# Reshaping a nanobody against a Polycladomyces FeS cluster biogenesis protein

The surface this nanobody covers combines a helix near the start of the target chain, the loop that follows it, and parts of neighbouring loops. The target is an FeS cluster biogenesis domain-containing protein from Polycladomyces, and the sequence shown may be just one domain of it. All structures and binding outcomes here are computational predictions, not assay results.

Target sequence: MLELTRSAACQLHALLQEQGLNPQEVYLRFTHSGVACGGRFGFQVETSPQKKDQVIEREGLRFLVGETDRLLFREAHIDFSPSLLRGGFHIRTRGGFFGDTSSRQLFG

Starting nanobody: QVQLQESGGGLVQPGGSLRLSCAASGRTDNTISSSWFRQAPGKEREFVATALWYNDRTFYADSVQGRFTVSRDNAKNTVYLQMNSLKPEDTAVYYCAILVPISGPRGRNYWGQGTQVTVSS

Computed backbone of the complex, before any changes:
Amino acid sequence: MLELTRSAACQLHALLQEQGLNPQEVYLRFTHSGVACGGRFGFQVETSPQKKDQVIEREGLRFLVGETDRLLFREAHIDFSPSLLRGGFHIRTRGGFFGDTSSRQLFG
Amino acid sequence: QVQLQESGGGLVQPGGSLRLSCAASGRTDNTISSSWFRQAPGKEREFVATALWYNDRTFYADSVQGRFTVSRDNAKNTVYLQMNSLKPEDTAVYYCAILVPISGPRGRNYWGQGTQVTVSS
């Protein structure tokens, strides 16, 4: 289960448009770096799921969570904020992950 | 190929309305999305609105949510941006863009040349 705010969905579609990526032909794989309870998150753009991937579809976007990351990213809530102090994408998950990333670093 | 031409810009007083049009010529079969961006002098280009053609959803930047509406007329190959309750901070050159599939994950962006919107008393 994934919750994607309207603001976050808007920014994801804008980024895909700018990079010339067809949302119907790509998947966004959740990635992370840093320590277990915090750090930076992002998406790797892929064209097909791997075996044992969890596939999630929201707001015309398709996401992948790998088997080893499933607990970390369960019940993710993703938002986007244009705040001067904490602008960018923010995630929290039931697995205890909290992360931020900028639009420029999201697809990394 | 595809060419886009924006029109409908101009000078308007705060609180006024304008409707921008983006007319496409050429092959636009299976358009994925249509988007509006804007760029004010000395600032980076920013996202305004998008319409997804494959699921009919629309998304708006927070700064225009509730004031701007994207729509399209498939028979005329035209996308519209209705701008209501205009503010001086909406002053910018407005660009339309469409994403058209090429093959696999890739789409091709086509951009218009822009139309000026000025909101001033």

Residues are numbered sequentially along each chain, not by an antibody scheme. Every mutation is in the binder, and each step is built on and compared with the incumbent, the best design so far.

## Step 1: S33R

The binder's Ser33, in CDR1, hydrogen-bonds to the target's Gln17. Is S33R a gain-of-affinity substitution?

Result: No, predicted affinity falls sharply, and the starting design stays. No reliable bound pose emerges. A long, charged arginine probably cannot fit where serine sits against the helix.

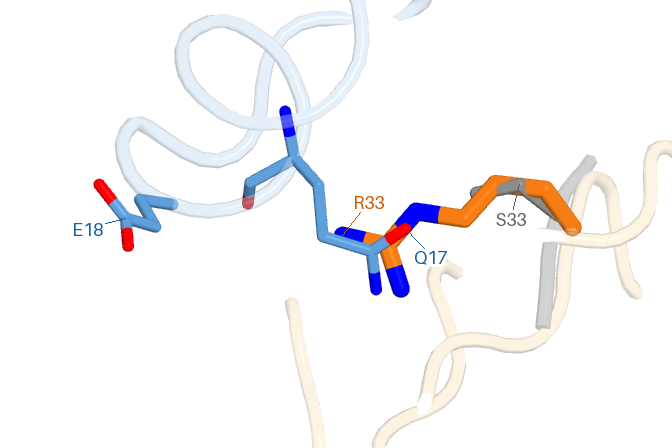
S33R laid onto the earlier pose near target Gln17 and Glu18, with the old side chain gray, the new one orange and target residues blue. Only one of the repeated predictions is pictured each time, with dashes for its possible hydrogen bonds; the description keeps to bonds found in a majority of the models.

## Step 2: A97V

The binder's Ala97, at the base of CDR3, only grazes target Gln17. How would you rate A97V for binding?

Result: Highly beneficial, most likely, and it becomes the incumbent. Valine still only grazes Gln17, and a salt bridge from binder Glu44 to target Arg104 disappears, so the contacts do not explain the gain. The branched side chain may help support CDR3.

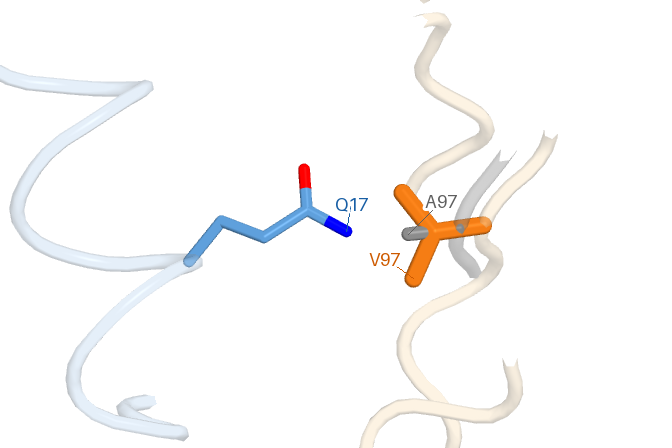
A97V beside target Gln17.

## Step 3: P101N/P105N/G107H

In the binder's CDR3, Pro101 brushes target Asn22. Pro105 rests on target Thr47 and forms a backbone-to-backbone hydrogen bond with Asn22, while Gly107 forms one with target Gly20. Could these mutations weaken the interaction?

Result: Yes, they likely weaken it greatly, and they are dropped. The model finds no dependable pose. Replacing two prolines and a glycine may disrupt the loop shape that aligns the two backbones, though no single mutation can be blamed.

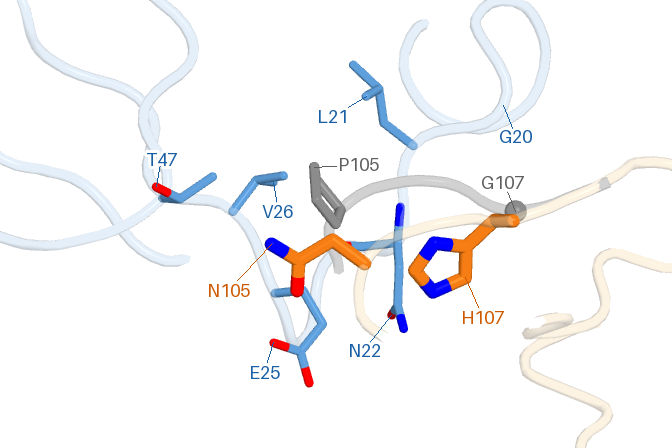
P105N and G107H laid onto the earlier pose near target Gly20, Asn22 and Thr47.

## Step 4: P101R

The binder's Pro101 makes only glancing contact with target Asn22. Does P101R on its own raise affinity?

Result: No, computed affinity drops a long way, and the incumbent stands. Arginine skims target Asn22, Gln24 and Glu25 without forming a salt bridge. In this setting, it may give up proline's rigidity for little in return.

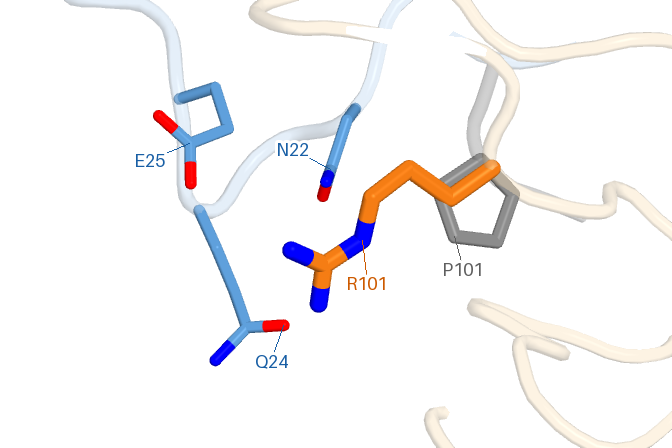
P101R near target Asn22, Gln24 and Glu25.

## Step 5: F59Y/L99F/P101R

The binder's Phe59, in CDR2, lies against target Ala9, Cys10, His13 and Glu59. In its CDR3, Leu99 rests on target Gly20 and Pro101 brushes Asn22. How would you rate this combination?

Result: Beneficial, most likely, and all three mutations enter the incumbent. Tyr59 keeps the helix contacts, reaches target Arg6, and hydrogen-bonds to both the backbone and side chain of target Glu59. Phe99 spreads over target Gln17, Gly20 and Leu21, while Arg101 only brushes Asn22. Since P101R fares badly alone, the two aromatic mutations plausibly supply the gain.

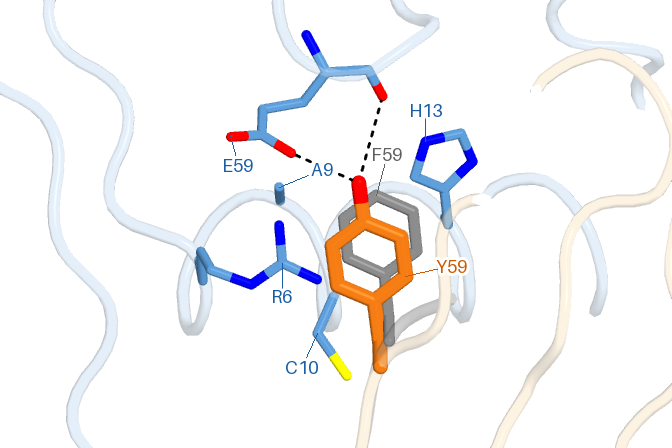
F59Y among target Arg6, Ala9, Cys10, His13 and Glu59.

## Step 6: G107Y

The backbone of binder Gly107 hydrogen-bonds to that of target Gly20. Could G107Y weaken the interaction?

Result: Yes, a severe weakening is predicted, so glycine stays. The variant has no trustworthy bound pose. Such a close approach between backbones may leave no room for a ring, or may need a bend that only glycine adopts easily.

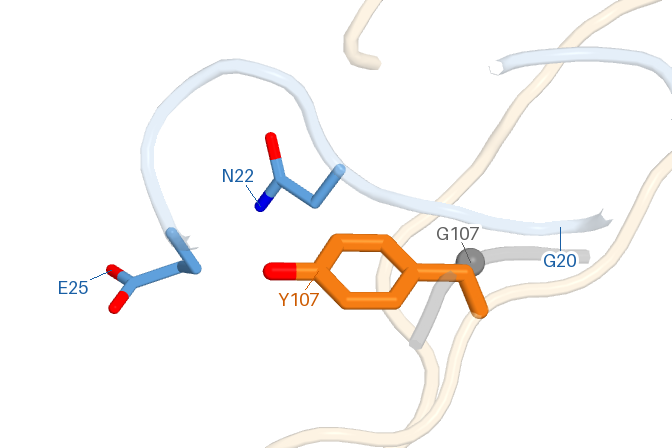
G107Y laid onto the earlier pose near target Gly20, Asn22 and Glu25.

## Step 7: Y54W/G104P

The binder's Tyr54, in CDR2, covers target Pro23, Gln24 and Gly60 and hydrogen-bonds to the Gly60 backbone. Its Gly104, in CDR3, lightly touches target Asn22 and Glu25. Is this a gain-of-affinity pair?

Result: Yes, predicted affinity improves, and the pair joins the incumbent. Trp54 loses the hydrogen bond but extends its packing to target His13. Pro104 settles against target Glu25, binder Arg101 now forms a salt bridge with that glutamate, and binder Pro105 gains contact with Glu25 and Val26. Proline may brace CDR3 in a useful shape, although this step cannot separate the two mutations.

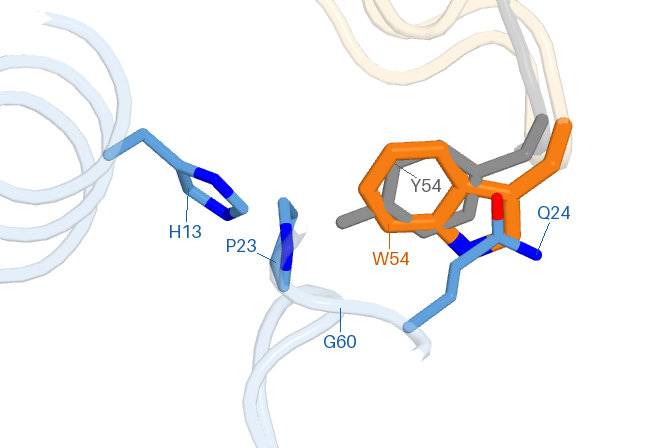
Y54W beside target His13, Pro23, Gln24 and Gly60.

## Step 8: R57K/G107D

The binder's Arg57, in CDR2, packs against and forms a salt bridge with target Glu59, while lying near the similarly charged target Arg6. Binder Gly107 bonds to the target's Gly20 backbone. How would you rate R57K/G107D?

Result: Very harmful, most likely, and neither is kept. Lys57 scarcely reaches Glu59, and Asp107 puts a negative charge near target Glu25. The backbone bond to Gly20 goes, as do binder Pro105's bond to Asn22 and its packing on Glu25 and Val26. Charge repulsion, a distorted CDR3 and the lost salt bridge could all contribute.

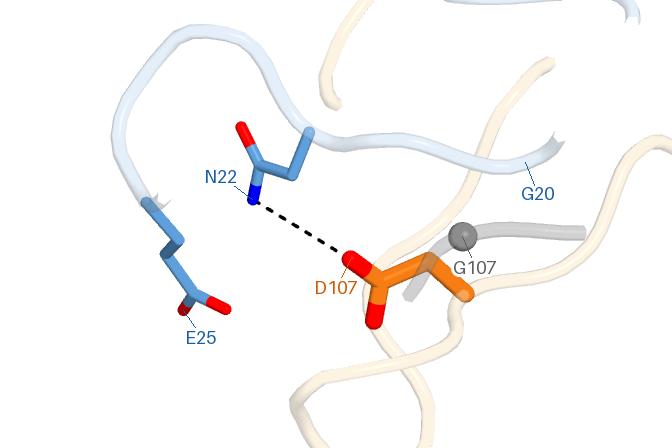
G107D near target Gly20, Asn22 and Glu25.

## Step 9: S35P/T58G

The binder's Ser35, in CDR1, grazes target Gln17, and the backbone of its Thr58, in CDR2, hydrogen-bonds to target Arg6. Could S35P/T58G weaken the interaction?

Result: Unlikely; it should stay similar, and the incumbent is retained. Pro35 packs against Gln17, and the binder's framework gains contact with target Ala14, Gln17 and Glu18. Gly58 has no lasting target contact, and binder Arg57 loses its packing on Glu59. These gains and losses may cancel.

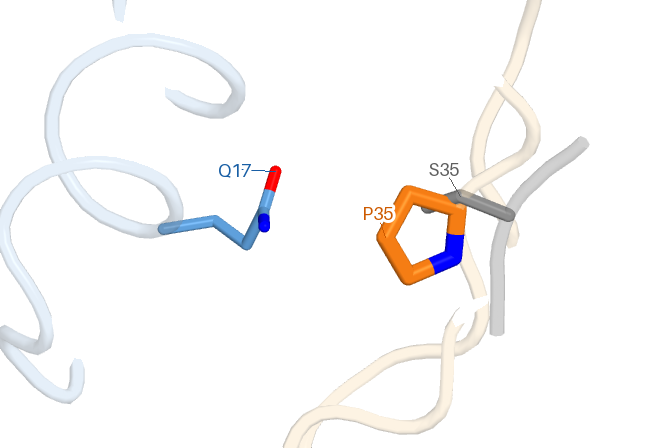
S35P beside target Gln17.

## Step 10: S33L/L52Y/V97A

The binder's Ser33 and Val97 both skim target Gln17, and its Leu52, in CDR2, leans on target His13. Does this trio raise affinity?

Result: No, modelled affinity falls, and the trio is set aside. Leu33 packs against Gln17, Ala97 still skims it, and Tyr52 hydrogen-bonds to His13 and reaches target Pro23. However, binder Ile32 and Trp54 lose contact with Pro23, and Trp54 also leaves Gly60. Tyr52 may displace its neighbours, but undoing the helpful A97V could also account for the loss.

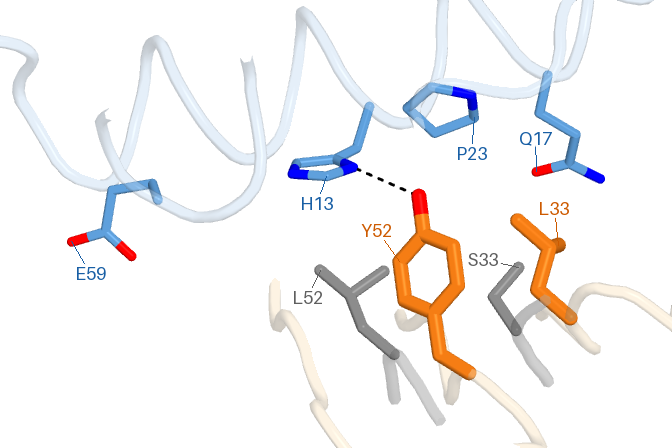
L52Y and S33L near target His13, Gln17, Pro23 and Glu59.

## Step 11: W54S

The binder's Trp54 spans target His13, Pro23, Gln24 and Gly60. How would you rate W54S?

Result: Very harmful, most likely, so tryptophan stays. Serine manages only a faint touch on Gln24. It appears too small to cover this patch, and a new contact between binder Pro105 and target Leu21 does not compensate.

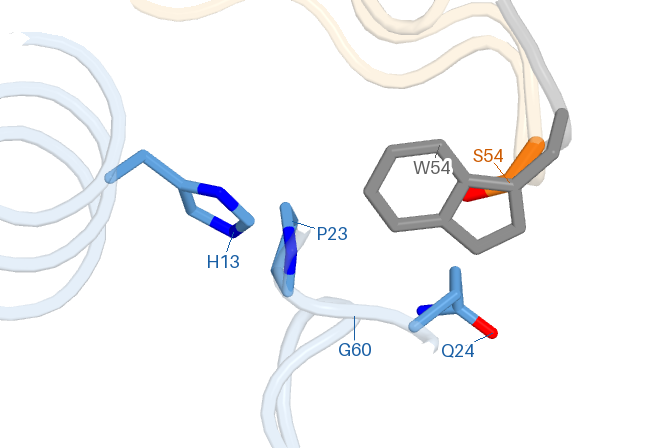
W54S near target His13, Pro23, Gln24 and Gly60.

## Step 12: W54Y

The indole ring of binder Trp54 lies across target His13, Pro23, Gln24 and Gly60. Could returning to tyrosine weaken the interaction?

Result: Unlikely; predicted binding is about the same, and the incumbent remains. Tyrosine gives up His13, keeps the other packing and regains the hydrogen bond to the Gly60 backbone. Because this variant still carries Pro104, it suggests that G104P provides most of the gain in step 7.

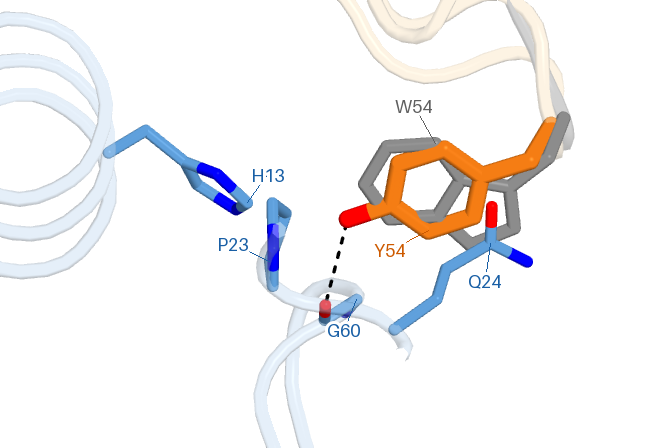
W54Y beside target His13, Pro23, Gln24 and Gly60.

## Step 13: F99L

The binder's Phe99 covers target Gln17, Gly20 and Leu21, where the helix runs into the loop. Is F99L a gain-of-affinity substitution?

Result: No, it is expected to reduce affinity, and Phe99 stays. Leucine packs only against Gln17, and binder Arg57 loses its packing on Glu59. New binder contacts with target Ser7 and Ala14 do not make up the difference. The broad, flat ring probably bridges helix and loop better.

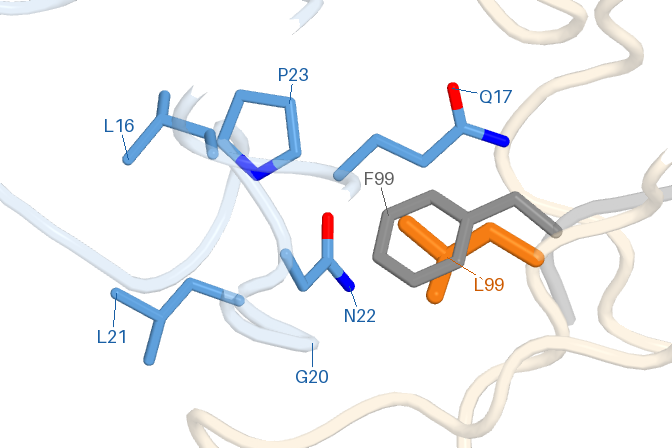
F99L near target Gln17, Gly20 and Leu21.

## Step 14: R57W/P105H

The binder's Arg57 forms a salt bridge with target Glu59 and sits near target Arg6. Its Pro105 bonds to the target's Asn22 backbone and nestles against Glu25, Val26 and Thr47. How would you rate R57W/P105H?

Result: Very harmful, most likely, and both are discarded. Trp57 trades the salt bridge for a hydrogen bond and spreads onto target Ala9, Cys10 and His13. Binder Tyr59 loses Ala9, His13 and its bond to the Glu59 backbone, suggesting that the two rings compete. His105 keeps the Asn22 bond and adds one to the Glu25 backbone, but loses Val26. Either mutation could be responsible.

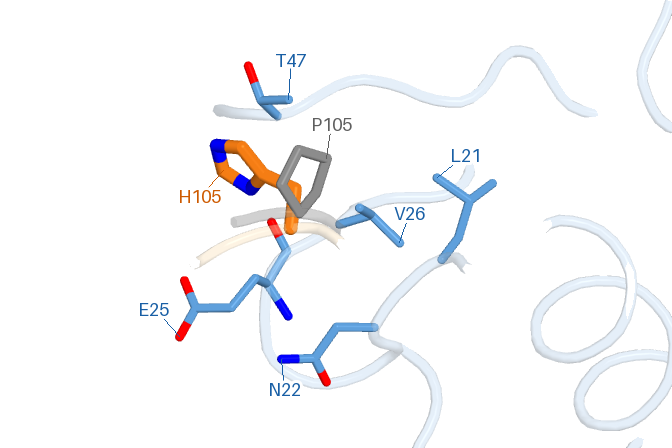
P105H near target Asn22, Glu25, Val26 and Thr47.

## Step 15: G107S

Binder Gly107 meets target Gly20 through a hydrogen bond between their backbones. Could G107S weaken the interaction?

Result: Yes, it likely weakens it, and Gly107 is retained. Serine merely brushes target Gly20 and Asn22. The Gly20 bond is lost, along with binder Pro105's bond to Asn22 and its packing on Glu25, and binder Ile32 leaves Pro23. Even a small side chain seems to upset the backbone pairing.

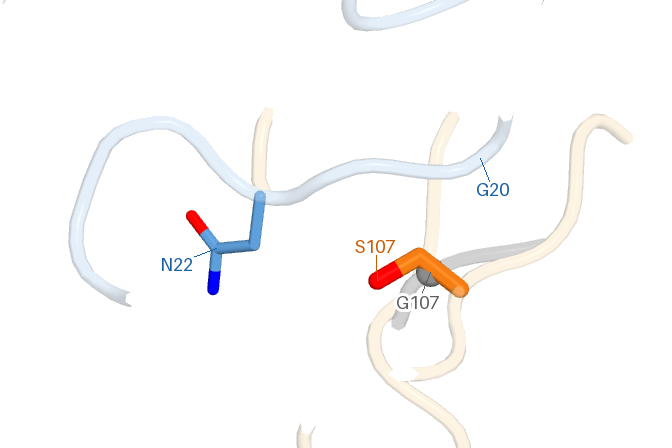
G107S beside target Gly20 and Asn22.

## Step 16: Y59F/F99L

The binder's Tyr59 lies along target Arg6, Ala9, Cys10 and His13 and hydrogen-bonds to Glu59. Its Phe99 covers target Gln17, Gly20 and Leu21. Does restoring both starting residues raise affinity?

Result: No, predicted affinity falls steeply, and the incumbent holds. Phe59 keeps most of the packing but loses Arg6 and the hydrogen bonds, while Leu99 loses Leu21. The drop exceeds that of F99L alone, which suggests that the tyrosine hydroxyl makes its own contribution.

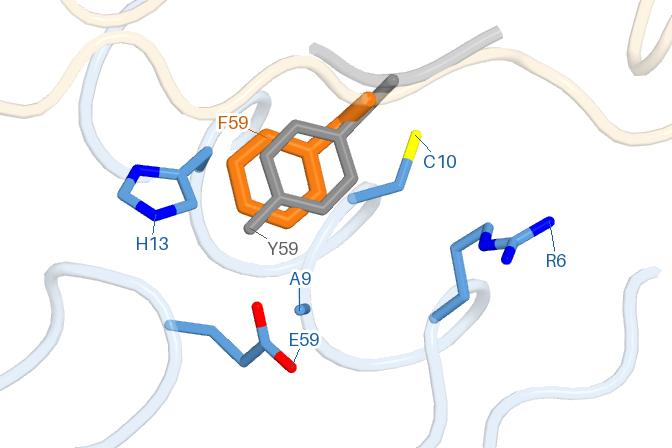
Y59F among target Arg6, Ala9, Cys10, His13 and Glu59.

## Step 17: W54F

Binder Trp54 rests against target His13, Pro23, Gln24 and Gly60. How would you rate W54F?

Result: Neutral, most likely, so the incumbent is unchanged. Phenylalanine loses His13 but still covers the rest. With tryptophan, tyrosine and phenylalanine comparable and serine far behind, ring packing seems to matter more here than hydrogen bonding.

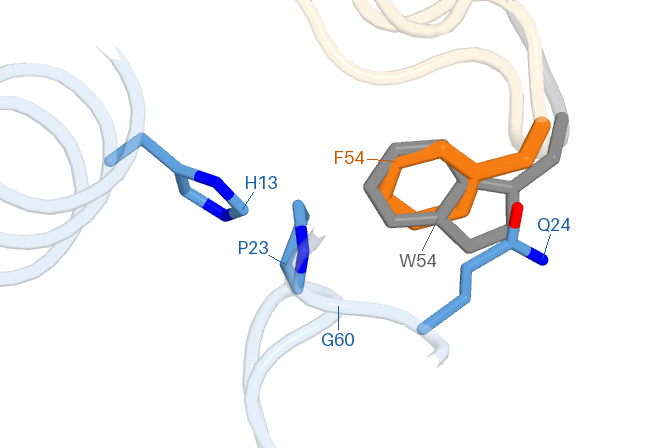
W54F beside target His13, Pro23, Gln24 and Gly60.

## Step 18: W54Y/Y59F/F99L

The binder's Trp54 covers the patch around target Pro23, its Tyr59 lines the helix and bonds to target Glu59, and its Phe99 spans target Gln17, Gly20 and Leu21. Could reverting all three weaken the interaction?

Result: Yes, it likely weakens it greatly, and the reversions are not kept. The pose shifts. Tyr54 packs only on Gln24, Leu99 only on Gly20, and Phe59 on Cys10, His13 and Glu59 without hydrogen bonds. Binder Ile32 also leaves Pro23. W54Y is neutral alone, so the loss probably comes mainly from positions 59 and 99.

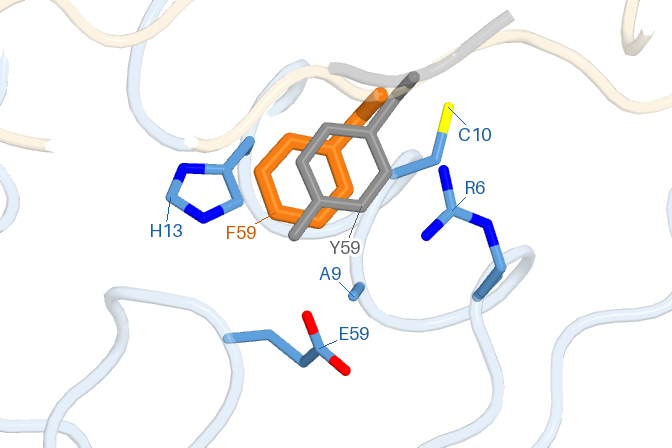
Y59F near target Arg6, Ala9, Cys10, His13 and Glu59.

## The final design

The best design overall is the incumbent from step 7, carrying Y54W/F59Y/A97V/L99F/P101R/G104P. It is predicted to bind far better than the starting nanobody, and its interface is modelled with confidence.

Final nanobody: QVQLQESGGGLVQPGGSLRLSCAASGRTDNTISSSWFRQAPGKEREFVATALWWNDRTYYADSVQGRFTVSRDNAKNTVYLQMNSLKPEDTAVYYCVIFVRISPPRGRNYWGQGTQVTVSS

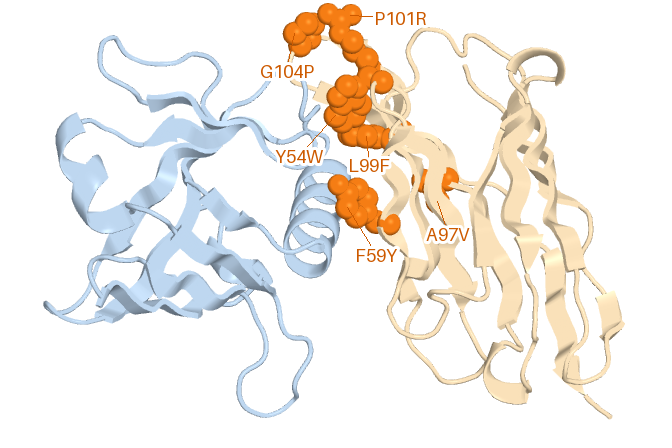
The final complex, with the target pale blue, the binder pale orange and side chains that differ from the start as orange spheres.

## What this target wants from a binder

The predictions favor three aromatic anchors on the binder. Tyr59 lies along the target's helix and hydrogen-bonds to its Glu59, Phe99 covers the junction around target Gly20, and tryptophan, tyrosine or phenylalanine at position 54 covers target Pro23, Gln24 and Gly60. Binder Ile32 and Leu52 add packing, Arg57 pairs with target Glu59, and Asn109 hydrogen-bonds to target Gln17.

They also favor a CDR3 shaped to meet the target's loop backbone to backbone, with Gly107 bonding to Gly20 and Pro105 to Asn22. Binder Pro104 appears to support this arrangement, and Arg101 forms its salt bridge with target Glu25 once Pro104 is present. Valine is preferred over alanine at position 97, for reasons the contacts do not reveal.

The predictions argue against replacing Gly107, putting arginine at position 33, shrinking position 54 to serine, returning position 99 to leucine or removing the Tyr59 hydroxyl. Larger rings at positions 52 and 57 deserve caution: although tried only in combinations, each gains contacts as its neighbours lose theirs.